This talk follows a nanobody, a single-domain antibody fragment, against a putative chaperone protein from Escherichia coli; the sequence shown may be only one domain of it. Every structure and every change in binding described here was inferred by a structure prediction model, and nothing was measured at the bench. Residues are numbered sequentially along each chain.

The target: MGQGDAMYELGKYYLTNNDDPENNAEAIQWLTGAAQRGRIEAIFLLAEMYLYGTKDIAKDENHALHWYEKATRLGSTEAQHQTAAMYAQGTGTKIDNKQAWMWLTIAGNNNPWIEKDALRCLMSEQDIQDAEQTAANCKRLLRI

The starting binder: EVQLVESGGGLVQAGGSLRLSCVASGINANLLPAAWYRQPPGNERDWVATIGKFYTEYADSVKGRFTVSRDNAKNTLYLQMNSLEPEDTATYYCWDLKTQIWGQGTLVTVSS

Modelled complex:
């Protein structure tokens, strides 16, 4: 079991054994460590916790986007779709149709929350060309 | 107020199948991410399965036999349990991340 895997298991343990108020802080500390080491499930769990909030964690959509972007750069198609939707909708960020288009291009057009054709209506042709170039560069550099 | 109610437990012969349900009621429980845990008689609560928006995970002891799933429209979490063994005997609990609340459990007994 890798170090990130052990951290993730500890994070889950503290999340579900929350009789002690200090366990929530422990959970986040361990989950954050696992997420920093690229354990994708820890990244998604933290992202969801910040996106919706929990009883002990205030909603913070910007922080959620930070974690979704990490999963996106690691090649997760699902995270790429989520990140694109967040940029298109202004969730945790200022609306950025070029970023949204870029990640939709990398992930594919079957996004469950936004349509690429609808996004095109909000973008200039230059914006689309810039986003397409950025997508191509990103795929090559990140090997995704 | 948020409540998680498990159902579908009961007595089943070894090799049989059972489907557990967990229904969330209340404004903020969304069962995504959510998890199934089980507590064998006289033992600690053990993790069984987790379902997130983009992933599922299973304990080694149940991989290939159990499947976690979710029905968004019904706000319901499921655990399909196949090829049951006596060692699967336990009270099964669901847990919702957003509310961090446990259900009250449903007993599964697997006989020889």
């Amino acid at each position: 079991m890798g170090q990130g895997d052990a951290m993730y298991e500890l994070g889950k343990y503290y999340l579900t054994n929350n009789d002690d108020p200090e366990n929530n802080a422990e959970a986040i500390q361990w989950l954050t460590g696992a997420a920093q080491r690229g354990r994708i499930e820890a990244i998604f769990l933290l992202a969801e916790m910040y996106l919706y909030g929990t009883k002990d964690i205030a909603k913070d959509e910007n922080h959620a986007l930070h974690w979704y972007e990490k999963a996106t750069r690691l090649g997760s198609t699902e995270a790429q779709h989520q990140t694109a939707a967040m940029y298109a909708q202004g969730t945790g960020t200022k609306i950025d149709n070029k970023q949204a288009w870029m990640w939709l291009t990398i992930a594919g057009n079957n996004n469950p929350w936004i349509e690429k054709d609808a996004l095109r209506c909000l973008m200039s042709e230059q914006d689309i060309q810039d986003a397409e170039q950025t997508a191509a560069n990103c795929k090559r550099l990140l090997r995704i | 107020e948020v409540q998680l109610v498990e159902s579908g437990g009961g007595l089943v012969q070894a090799g049989g199948s059972l489907r557990l349900s967990c229904v969330a009621s209340g404004i903020n429980a969304n069962l995504l991410p959510a998890a199934w845990y089980r507590q064998p008689p006289g033992n600690e609560r053990d993790w069984v399965a987790t379902i997130g928006k983009f992933y599922t995970e299973y304990a080694d002891s149940v991989k290939g036999r159990f499947t976690v799933s979710r029905d968004n429209a019904k706000n319901t979490l499921y655990l399909q349990m196949n090829s049951l063994e006596p060692e699967d005997t336990a009270t099964y609990y669901c847990w919702d991340l957003k509310t961090q609340i446990w259900g009250q459990g449903t007993l599964v007994t697997v006989s020889s």

The starting design sat across several helices and loops of the target. From its second binding loop, Phe54 reached a patch formed by the target's Phe44, Tyr68, Glu78, Gln82 and Trp113. Nearby, the binder's Glu57 paired with the target's Lys12 and Arg39, although the target's Glu41, of like charge, was also close. From the third loop, Trp95 lay against the target's Leu15 and Thr16, and Leu97 against its Leu15, Leu45 and Met49. Gln100 hydrogen-bonded to the target's Asn24 and Thr54. Each candidate below changed one or two binder residues in the running best.

## Candidate 1: Asn30Gly and Leu97Gly

The first candidate carried two edits. Asn30, in the first loop, had no steady contact with the target. Leu97, in the third, packed against the target's Leu15, Leu45 and Met49.

In our computational screen, the pair was predicted to weaken binding by a large margin, so the starting design remained the running best. The model did not settle on a trustworthy placement, so no new contacts can be read. Glycine has no side chain to fill the space leucine had occupied, which may be the reason, but the two edits were not separated here.

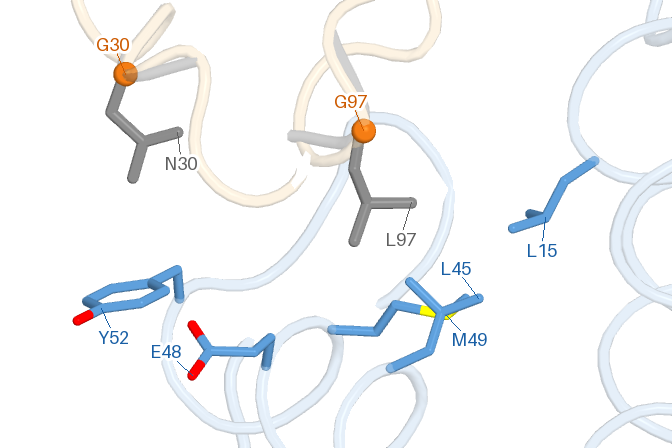
Close-up of Asn30Gly and Leu97Gly, old side chains in gray and new ones in orange, with the target's Leu15, Leu45, Glu48, Met49 and Tyr52 in blue. In every panel, a dashed line is a polar contact in that particular model; the text follows the consensus of the predictions, so the two can differ.

## Candidate 2: Gln100Leu

Gln100 sits in the third loop, where it hydrogen-bonded to the target's Asn24 and Thr54. This edit replaced it with leucine, similar in size but greasy.

Introduced into the binder, Gln100Leu gave a predicted affinity that was severely compromised, and the running best stood. The new residue's position could not be assigned with confidence. Leucine's side chain cannot form hydrogen bonds, so the likely cost was the loss of those polar partners.

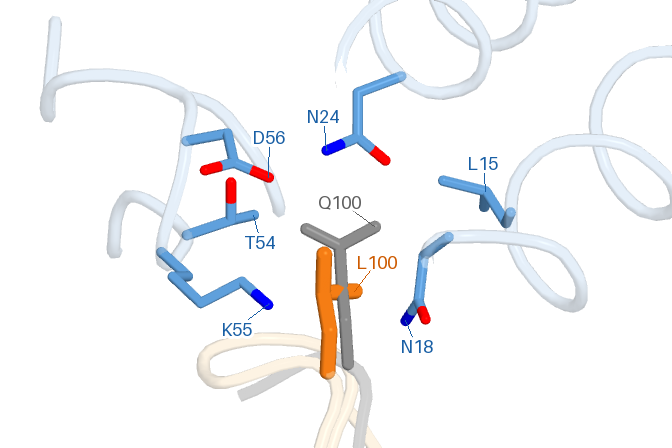
Close-up of Gln100Leu with the target's Leu15, Asn18, Asn24, Thr54, Lys55 and Asp56.

## Candidate 3: Phe54Arg and Thr99Ala

Phe54 packed against the target's Phe44, Tyr68, Glu78, Gln82 and Trp113. Thr99, in the third loop, made only a glancing contact with the target's Lys55.

The double variant was predicted to show far weaker binding than the running best, which was kept. No reliable pose emerged. Arginine might have been drawn to the target's Glu78, but a charged side chain probably suited the aromatic surroundings poorly. That remains an inference, since Thr99Ala came along with it.

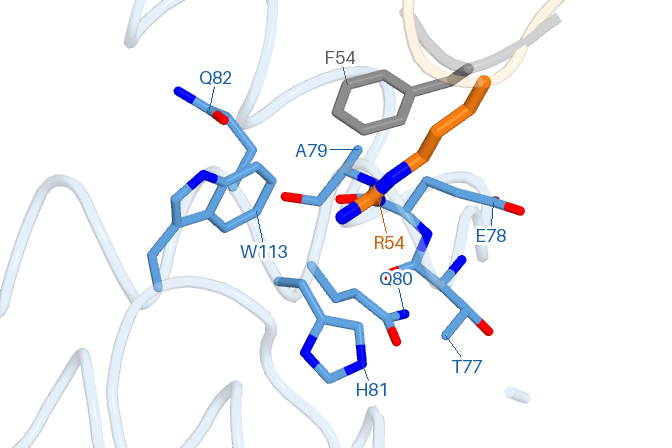
Close-up of Phe54Arg with the target's Thr77, Glu78, Ala79, Gln80, His81, Gln82 and Trp113.

## Candidate 4: Leu97Gln

Here Leu97 was edited alone. In the running best it still lay against the target's Leu15, Leu45 and Met49, and glutamine put a polar group in its place.

The Leu97Gln variant was predicted to engage the target far less strongly than the running best did, so nothing was carried forward. The model gave no dependable position for the glutamine. The likely reason is polarity: an amide gains little among such greasy neighbors.

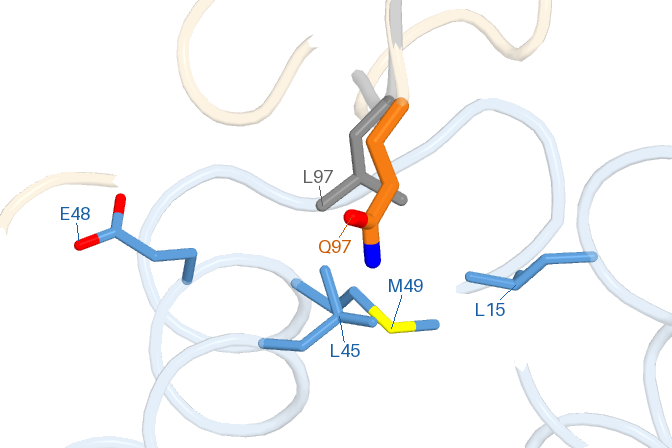
Close-up of Leu97Gln with the target's Leu15, Leu45, Glu48 and Met49.

## Candidate 5: Lys53Pro and Thr99Ile

Lys53, in the second loop, packed against the target's Glu48 and Trp113 and hydrogen-bonded to its Gln82. Thr99 again had only its slight contact with the target's Lys55.

In our computational screen, this pair was predicted to weaken binding, plainly though not drastically. The running best was unchanged. The new contacts were too uncertain to describe. Proline lacks lysine's long, charged side chain, so lost contacts at position 53 may have contributed, but the share of each edit is unknown.

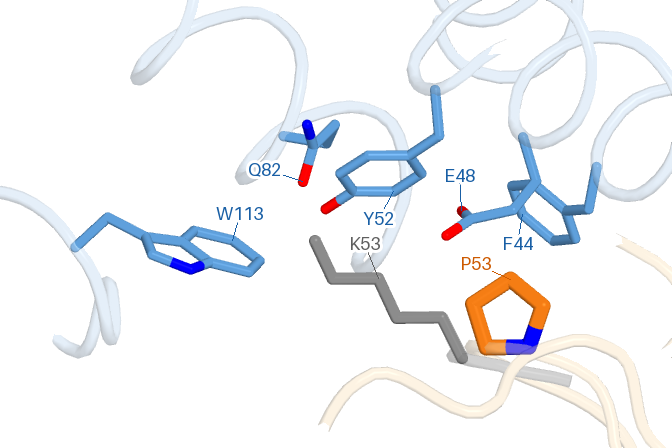
Close-up of Lys53Pro with the target's Phe44, Glu48, Tyr52, Gln82 and Trp113.

## Candidate 6: Trp95Met and Lys98Asn

Trp95 packed against the target's Leu15 and Thr16. Its neighbor Lys98 met the target through a hydrogen bond between its own backbone and that of the target's Lys55.

Introduced together, the edits gave a predicted affinity that was clearly compromised, and the running best held. Neither new residue could be placed with confidence. Methionine is greasy but lacks tryptophan's broad aromatic ring, which may have mattered. This candidate alone cannot say which edit was responsible.

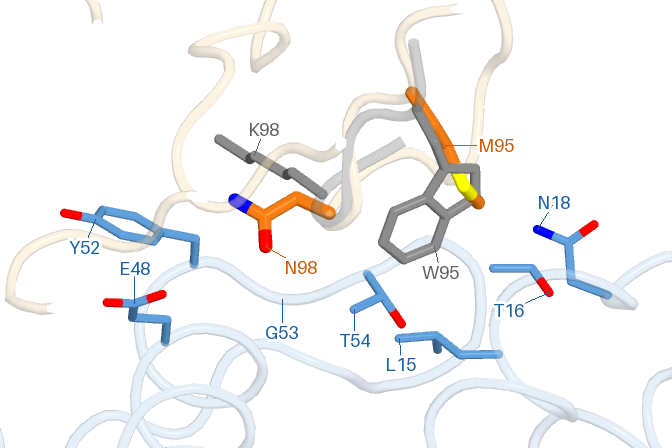
Close-up of Trp95Met and Lys98Asn with the target's Leu15, Thr16, Asn18, Glu48, Tyr52, Gly53 and Thr54.

## Candidate 7: Lys98Gln

Lys98 returned on its own. Its listed contact was the backbone hydrogen bond with the target's Lys55; its side chain had no recorded partner.

The Lys98Gln variant was predicted to show stronger binding than the running best, by a clear step. It was carried forward as the new running best. The backbone hydrogen bond persisted, and Gln98 now packed against the target's Tyr52. Elsewhere, the backbone of the binder's Lys53 gained a hydrogen bond to the target's Glu48. An uncharged polar side chain probably suited this spot better than lysine's positive charge.

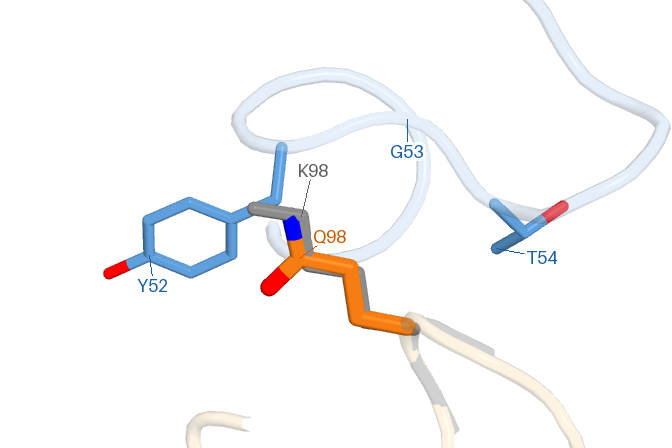
Close-up of Lys98Gln with the target's Tyr52, Gly53 and Thr54.

## Candidate 8: Gln100Lys

In the new running best, Gln100 hydrogen-bonded to the target's Asn18 and Asn24 and to the backbone of its Leu15, and also packed against Asn18. The edit brought in a longer, positively charged side chain.

The Gln100Lys variant was predicted to engage the target about as strongly as the running best did, and it was not carried forward. Lys100 kept the hydrogen bond to the target's Asn24, packed against Asn18, Lys55 and Asp56, and formed a salt bridge with Asp56. That attraction may have offset the hydrogen bonds given up.

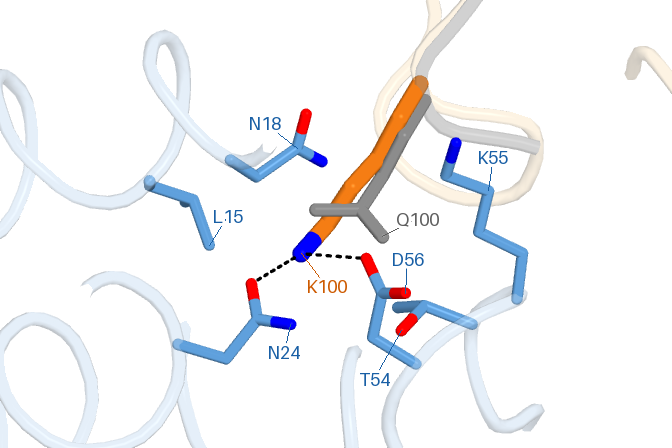
Close-up of Gln100Lys with the target's Leu15, Asn18, Asn24, Thr54, Lys55 and Asp56.

## Candidate 9: Pro33Ala and Phe54Ile

Pro33, in the first loop, packed against the target's Leu45 and Glu48. Phe54 lay against the target's Phe44, Tyr68, Glu78 and Gln82. Both edits introduced smaller side chains.

In our computational screen, the pair was predicted to strengthen binding by a large margin, and both edits passed into the running best. Ala33 made only slight contact with the target's Glu48 and Tyr52. Ile54 kept all of phenylalanine's partners and added Ala79 and Trp113. Around them, the binder's Leu32 now packed against the target's Tyr52, Lys53 against Gln82, and Tyr55 against Glu48, while Glu57 lost its salt bridge with Lys12. The compact, greasy isoleucine may have fitted its patch better, but the edits were never tested apart.

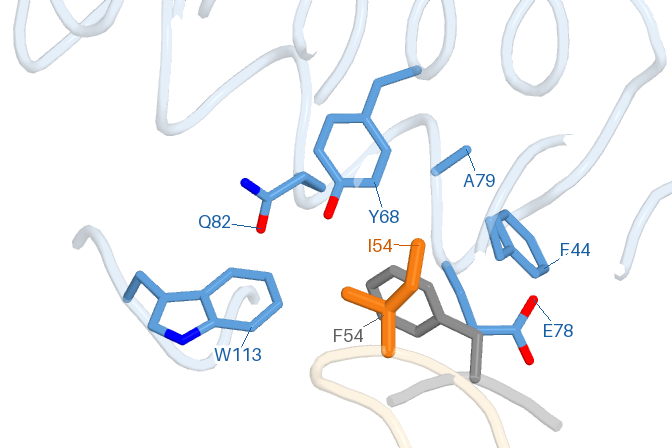
Close-up of Phe54Ile with the target's Phe44, Tyr68, Glu78, Ala79, Gln82 and Trp113.

## Candidate 10: Leu32His and Gly52Ser

Leu32 packed against the target's Tyr52, and Gly52, in the second loop, just brushed the target's Glu48.

Together, the edits gave a predicted affinity that was plainly compromised, so the running best stayed. His32 still packed against the target's Tyr52, and Ser52 packed against Glu48. The losses lay elsewhere: Lys53's backbone hydrogen bond to Glu48, Ile54's contact with Ala79, and Tyr55's contact with Glu48. Those losses may explain the result, but not which edit caused them.

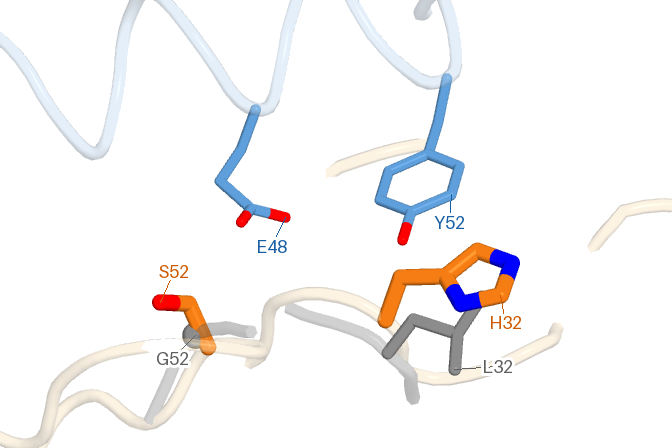
Close-up of Leu32His and Gly52Ser with the target's Glu48 and Tyr52.

## Candidate 11: Ile54Gln and Leu97Met

Ile54 packed against the target's Phe44, Tyr68, Glu78, Ala79, Gln82 and Trp113. Leu97 now touched the target's Leu15, Leu45, Glu48, Met49 and Thr54.

This double variant was predicted to show far weaker binding than the running best, which was retained. Gln54 held on only to the target's Gln82 and Trp113, and Met97 only to Glu48 and Met49. The binder's Gln100 also lost its hydrogen bonds to Asn24 and the backbone of Leu15, and its packing against Asn18. A polar side chain at position 54 was probably a poor match for the greasy patch, though Leu97Met may share the blame.

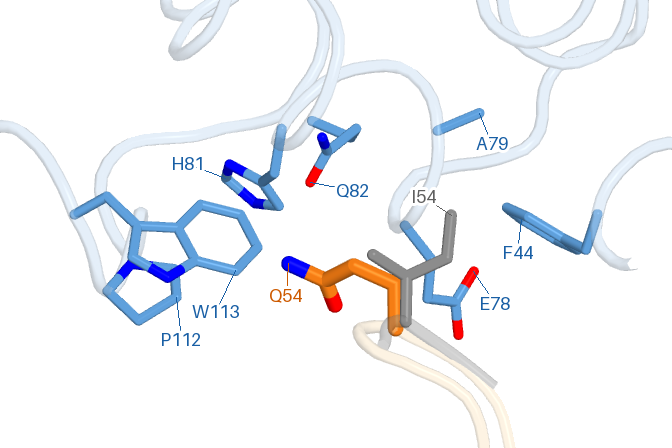
Close-up of Ile54Gln with the target's Phe44, Glu78, Ala79, His81, Gln82, Pro112 and Trp113.

## Candidate 12: Trp95Ile

Trp95 still packed against the target's Leu15 and Thr16. This edit kept a greasy side chain but removed the aromatic rings.

The Trp95Ile variant was predicted to engage the target far less strongly than the running best did, and it was dropped. The binder was modelled in a different pose, with Ile95 making no lasting contact with the target. Isoleucine was probably too small to replace tryptophan's broad surface.

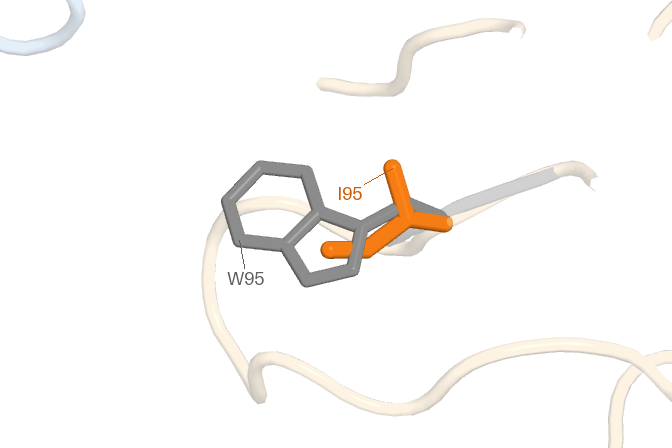
Close-up of Trp95Ile, with the old binder laid onto the new pose and no target residue close enough to be drawn.

## Candidate 13: Leu97Asn

Leu97 was again edited alone, from its place against the target's Leu15, Leu45, Glu48, Met49 and Thr54. Asparagine is smaller than leucine, and polar.

In our computational screen, Leu97Asn was predicted to weaken binding severely, leaving the running best in place. The model could not position the new residue convincingly. As with glutamine here, polarity among mostly greasy partners is the likely problem.

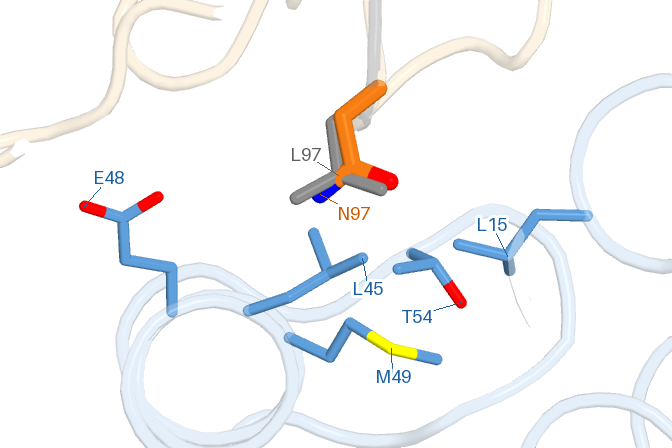
Close-up of Leu97Asn with the target's Leu15, Leu45, Glu48, Met49 and Thr54.

## Candidate 14: Tyr55Phe and Gln98Asn

Tyr55 packed against the target's Phe44 and Glu48. Gln98 packed against the target's Tyr52, hydrogen-bonded to that residue's backbone, and kept its own backbone hydrogen bond with Lys55.

Introduced as a pair, these edits gave a predicted affinity that was essentially conserved, and the running best was not replaced. Phe55 retained both of tyrosine's contacts. Asn98 hydrogen-bonded to the backbones of the target's Tyr52 and Gly53 and kept the link with Lys55, but no longer packed against Tyr52. Both swaps were chemically mild, which fits the small effect, though opposing effects could also have canceled.

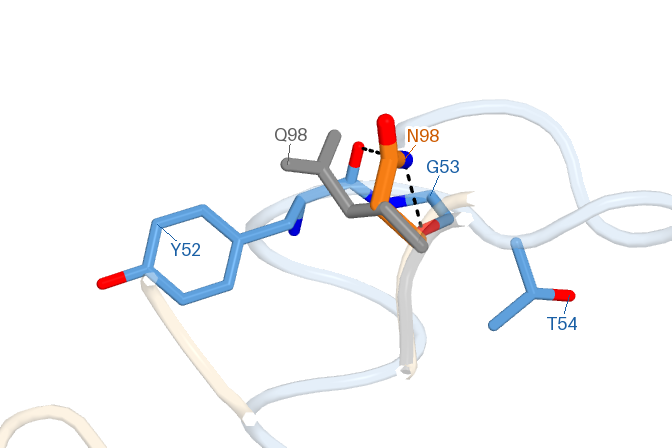
Close-up of Gln98Asn with the target's Tyr52, Gly53 and Thr54.

## Candidate 15: Ile54Asp

Ile54 was edited alone, from its patch of Phe44, Tyr68, Glu78, Ala79, Gln82 and Trp113 on the target. Aspartate brought in a negative charge.

The Ile54Asp variant was predicted to show far weaker binding than the running best, which remained. No credible placement came back. The likely reason is charge, unsuited to the greasy patch and repelled by the target's Glu78.

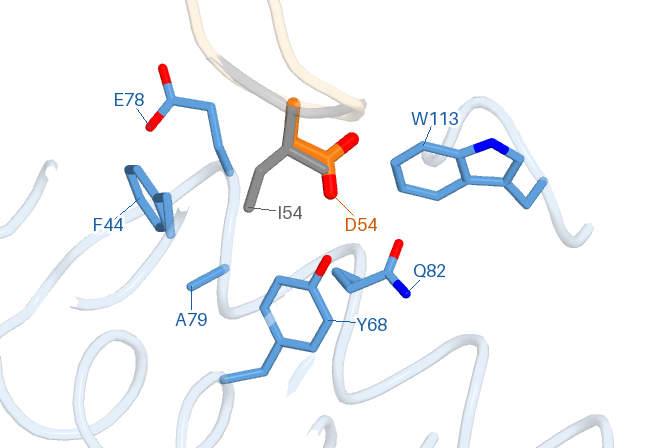
Close-up of Ile54Asp with the target's Phe44, Tyr68, Glu78, Ala79, Gln82 and Trp113.

## Candidate 16: Gly52Lys

Gly52 had only a light contact with the target's Glu48. Lysine added a long, positively charged side chain.

The Gly52Lys variant was predicted to engage the target far less strongly than the running best did, and it was set aside. Its contacts could not be resolved. Opposite charges should have attracted Lys52 to the target's Glu48, so charge does not explain the result; the added bulk may.

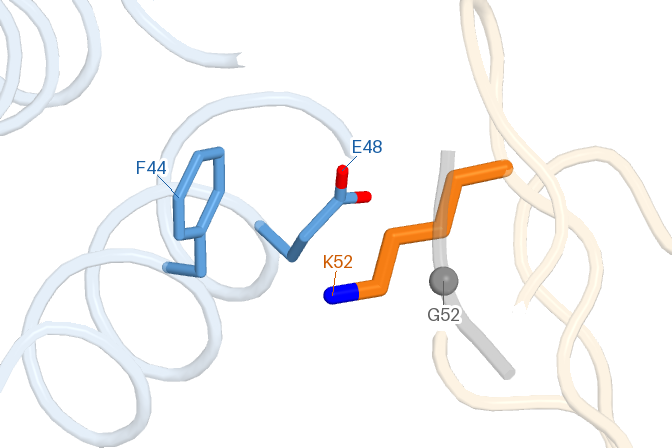
Close-up of Gly52Lys with the target's Phe44 and Glu48.

## Candidate 17: Trp95Val

Trp95 was edited once more, from its contacts with the target's Leu15 and Thr16. Valine is greasy and smaller still than isoleucine.

In our computational screen, Trp95Val was predicted to weaken binding by a wide margin, and the running best stood. The modelled pose shifted again, leaving Val95 without a steady partner on the target. Lost size and aromatic surface are the probable cause, as with isoleucine.

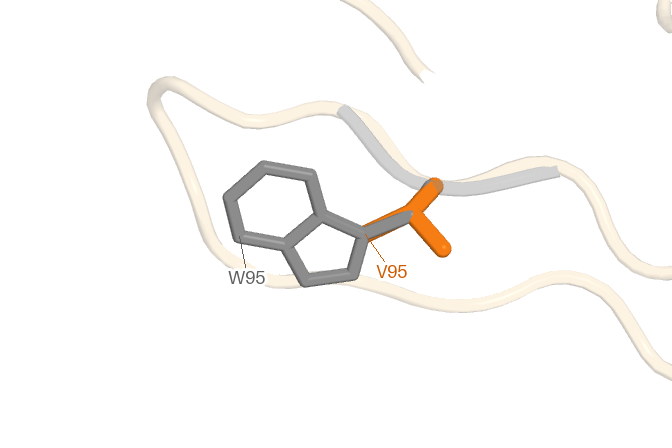
Close-up of Trp95Val, with the old binder laid onto the new pose and no target residue close enough to be drawn.

## Candidate 18: Glu57Leu and Gln98Glu

Glu57 hydrogen-bonded to the target's Tyr8, packed against Tyr8 and Glu41, and formed a salt bridge with Arg39, despite the like charge of Glu41. Gln98 touched the target's Tyr52 and shared a backbone hydrogen bond with Lys55.

Introduced together, the edits gave a predicted affinity that was heavily compromised, and neither was kept. The model offered no firm position for either residue. Leucine cannot form a salt bridge with the target's Arg39, a plausible cost, but Gln98Glu was not tested separately.

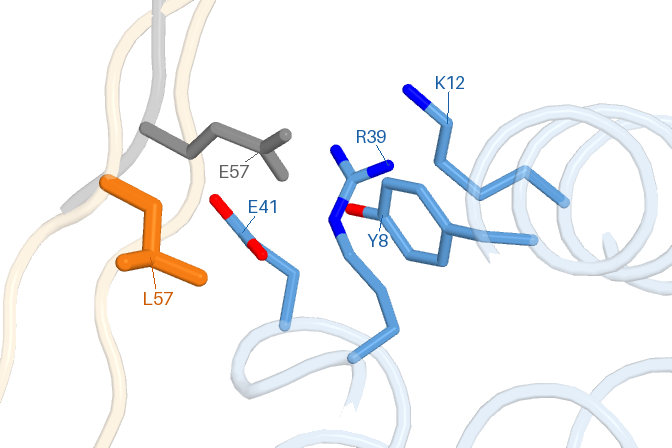
Close-up of Glu57Leu with the target's Tyr8, Lys12, Arg39 and Glu41.

## Where the design ended

The overall best was the running best set by candidate 9. It carried Lys98Gln, Pro33Ala and Phe54Ile, and was predicted to bind far more strongly than the starting design.

The final binder: EVQLVESGGGLVQAGGSLRLSCVASGINANLLAAAWYRQPPGNERDWVATIGKIYTEYADSVKGRFTVSRDNAKNTLYLQMNSLEPEDTATYYCWDLQTQIWGQGTLVTVSS

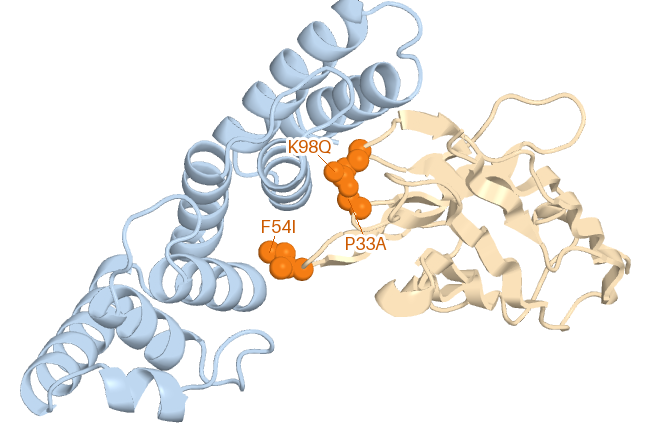
The whole final complex, with the target in pale blue, the binder in pale orange, and the side chains that differ from the start as orange spheres.

## What this target wants from a binder

The predictions favor a binder anchored by greasy side chains and framed by polar ones. At position 95, they favor tryptophan against the target's Leu15 and Thr16. Isoleucine and valine were each predicted to do far worse alone, so greasiness without size and aromaticity did not seem to be enough.

At position 97, they favor leucine facing the target's Leu15, Leu45 and Met49. Glutamine and asparagine each carried a large predicted cost alone; glycine and methionine also fared badly, but in company with other edits.

At position 54, a compact greasy side chain looks best for the patch around the target's Phe44, Tyr68, Ala79 and Trp113. Isoleucine came in with Pro33Ala, so its own share of the predicted gain is unknown. Aspartate fared badly alone, and arginine and glutamine did so in pairs, so charge and polarity are best avoided there.

The third loop also needs polar residues. Position 100 favors a side chain that can hydrogen-bond to the target's Asn24: glutamine and lysine were predicted to be about equal, while leucine did badly. At position 98, glutamine was predicted to improve on lysine, and asparagine seemed tolerable when paired with Tyr55Phe. Glutamate there remains doubtful, because it was tested only alongside Glu57Leu.

Glycine is the safer choice at position 52, where lysine was strongly disfavored. Glu57 seems worth keeping for the target's Tyr8 and Arg39, and Lys53 for its contacts near Glu48, Gln82 and Trp113, though both were tested only in pairs. The separate effects of edits at positions 32, 33, 55 and 99 remain open.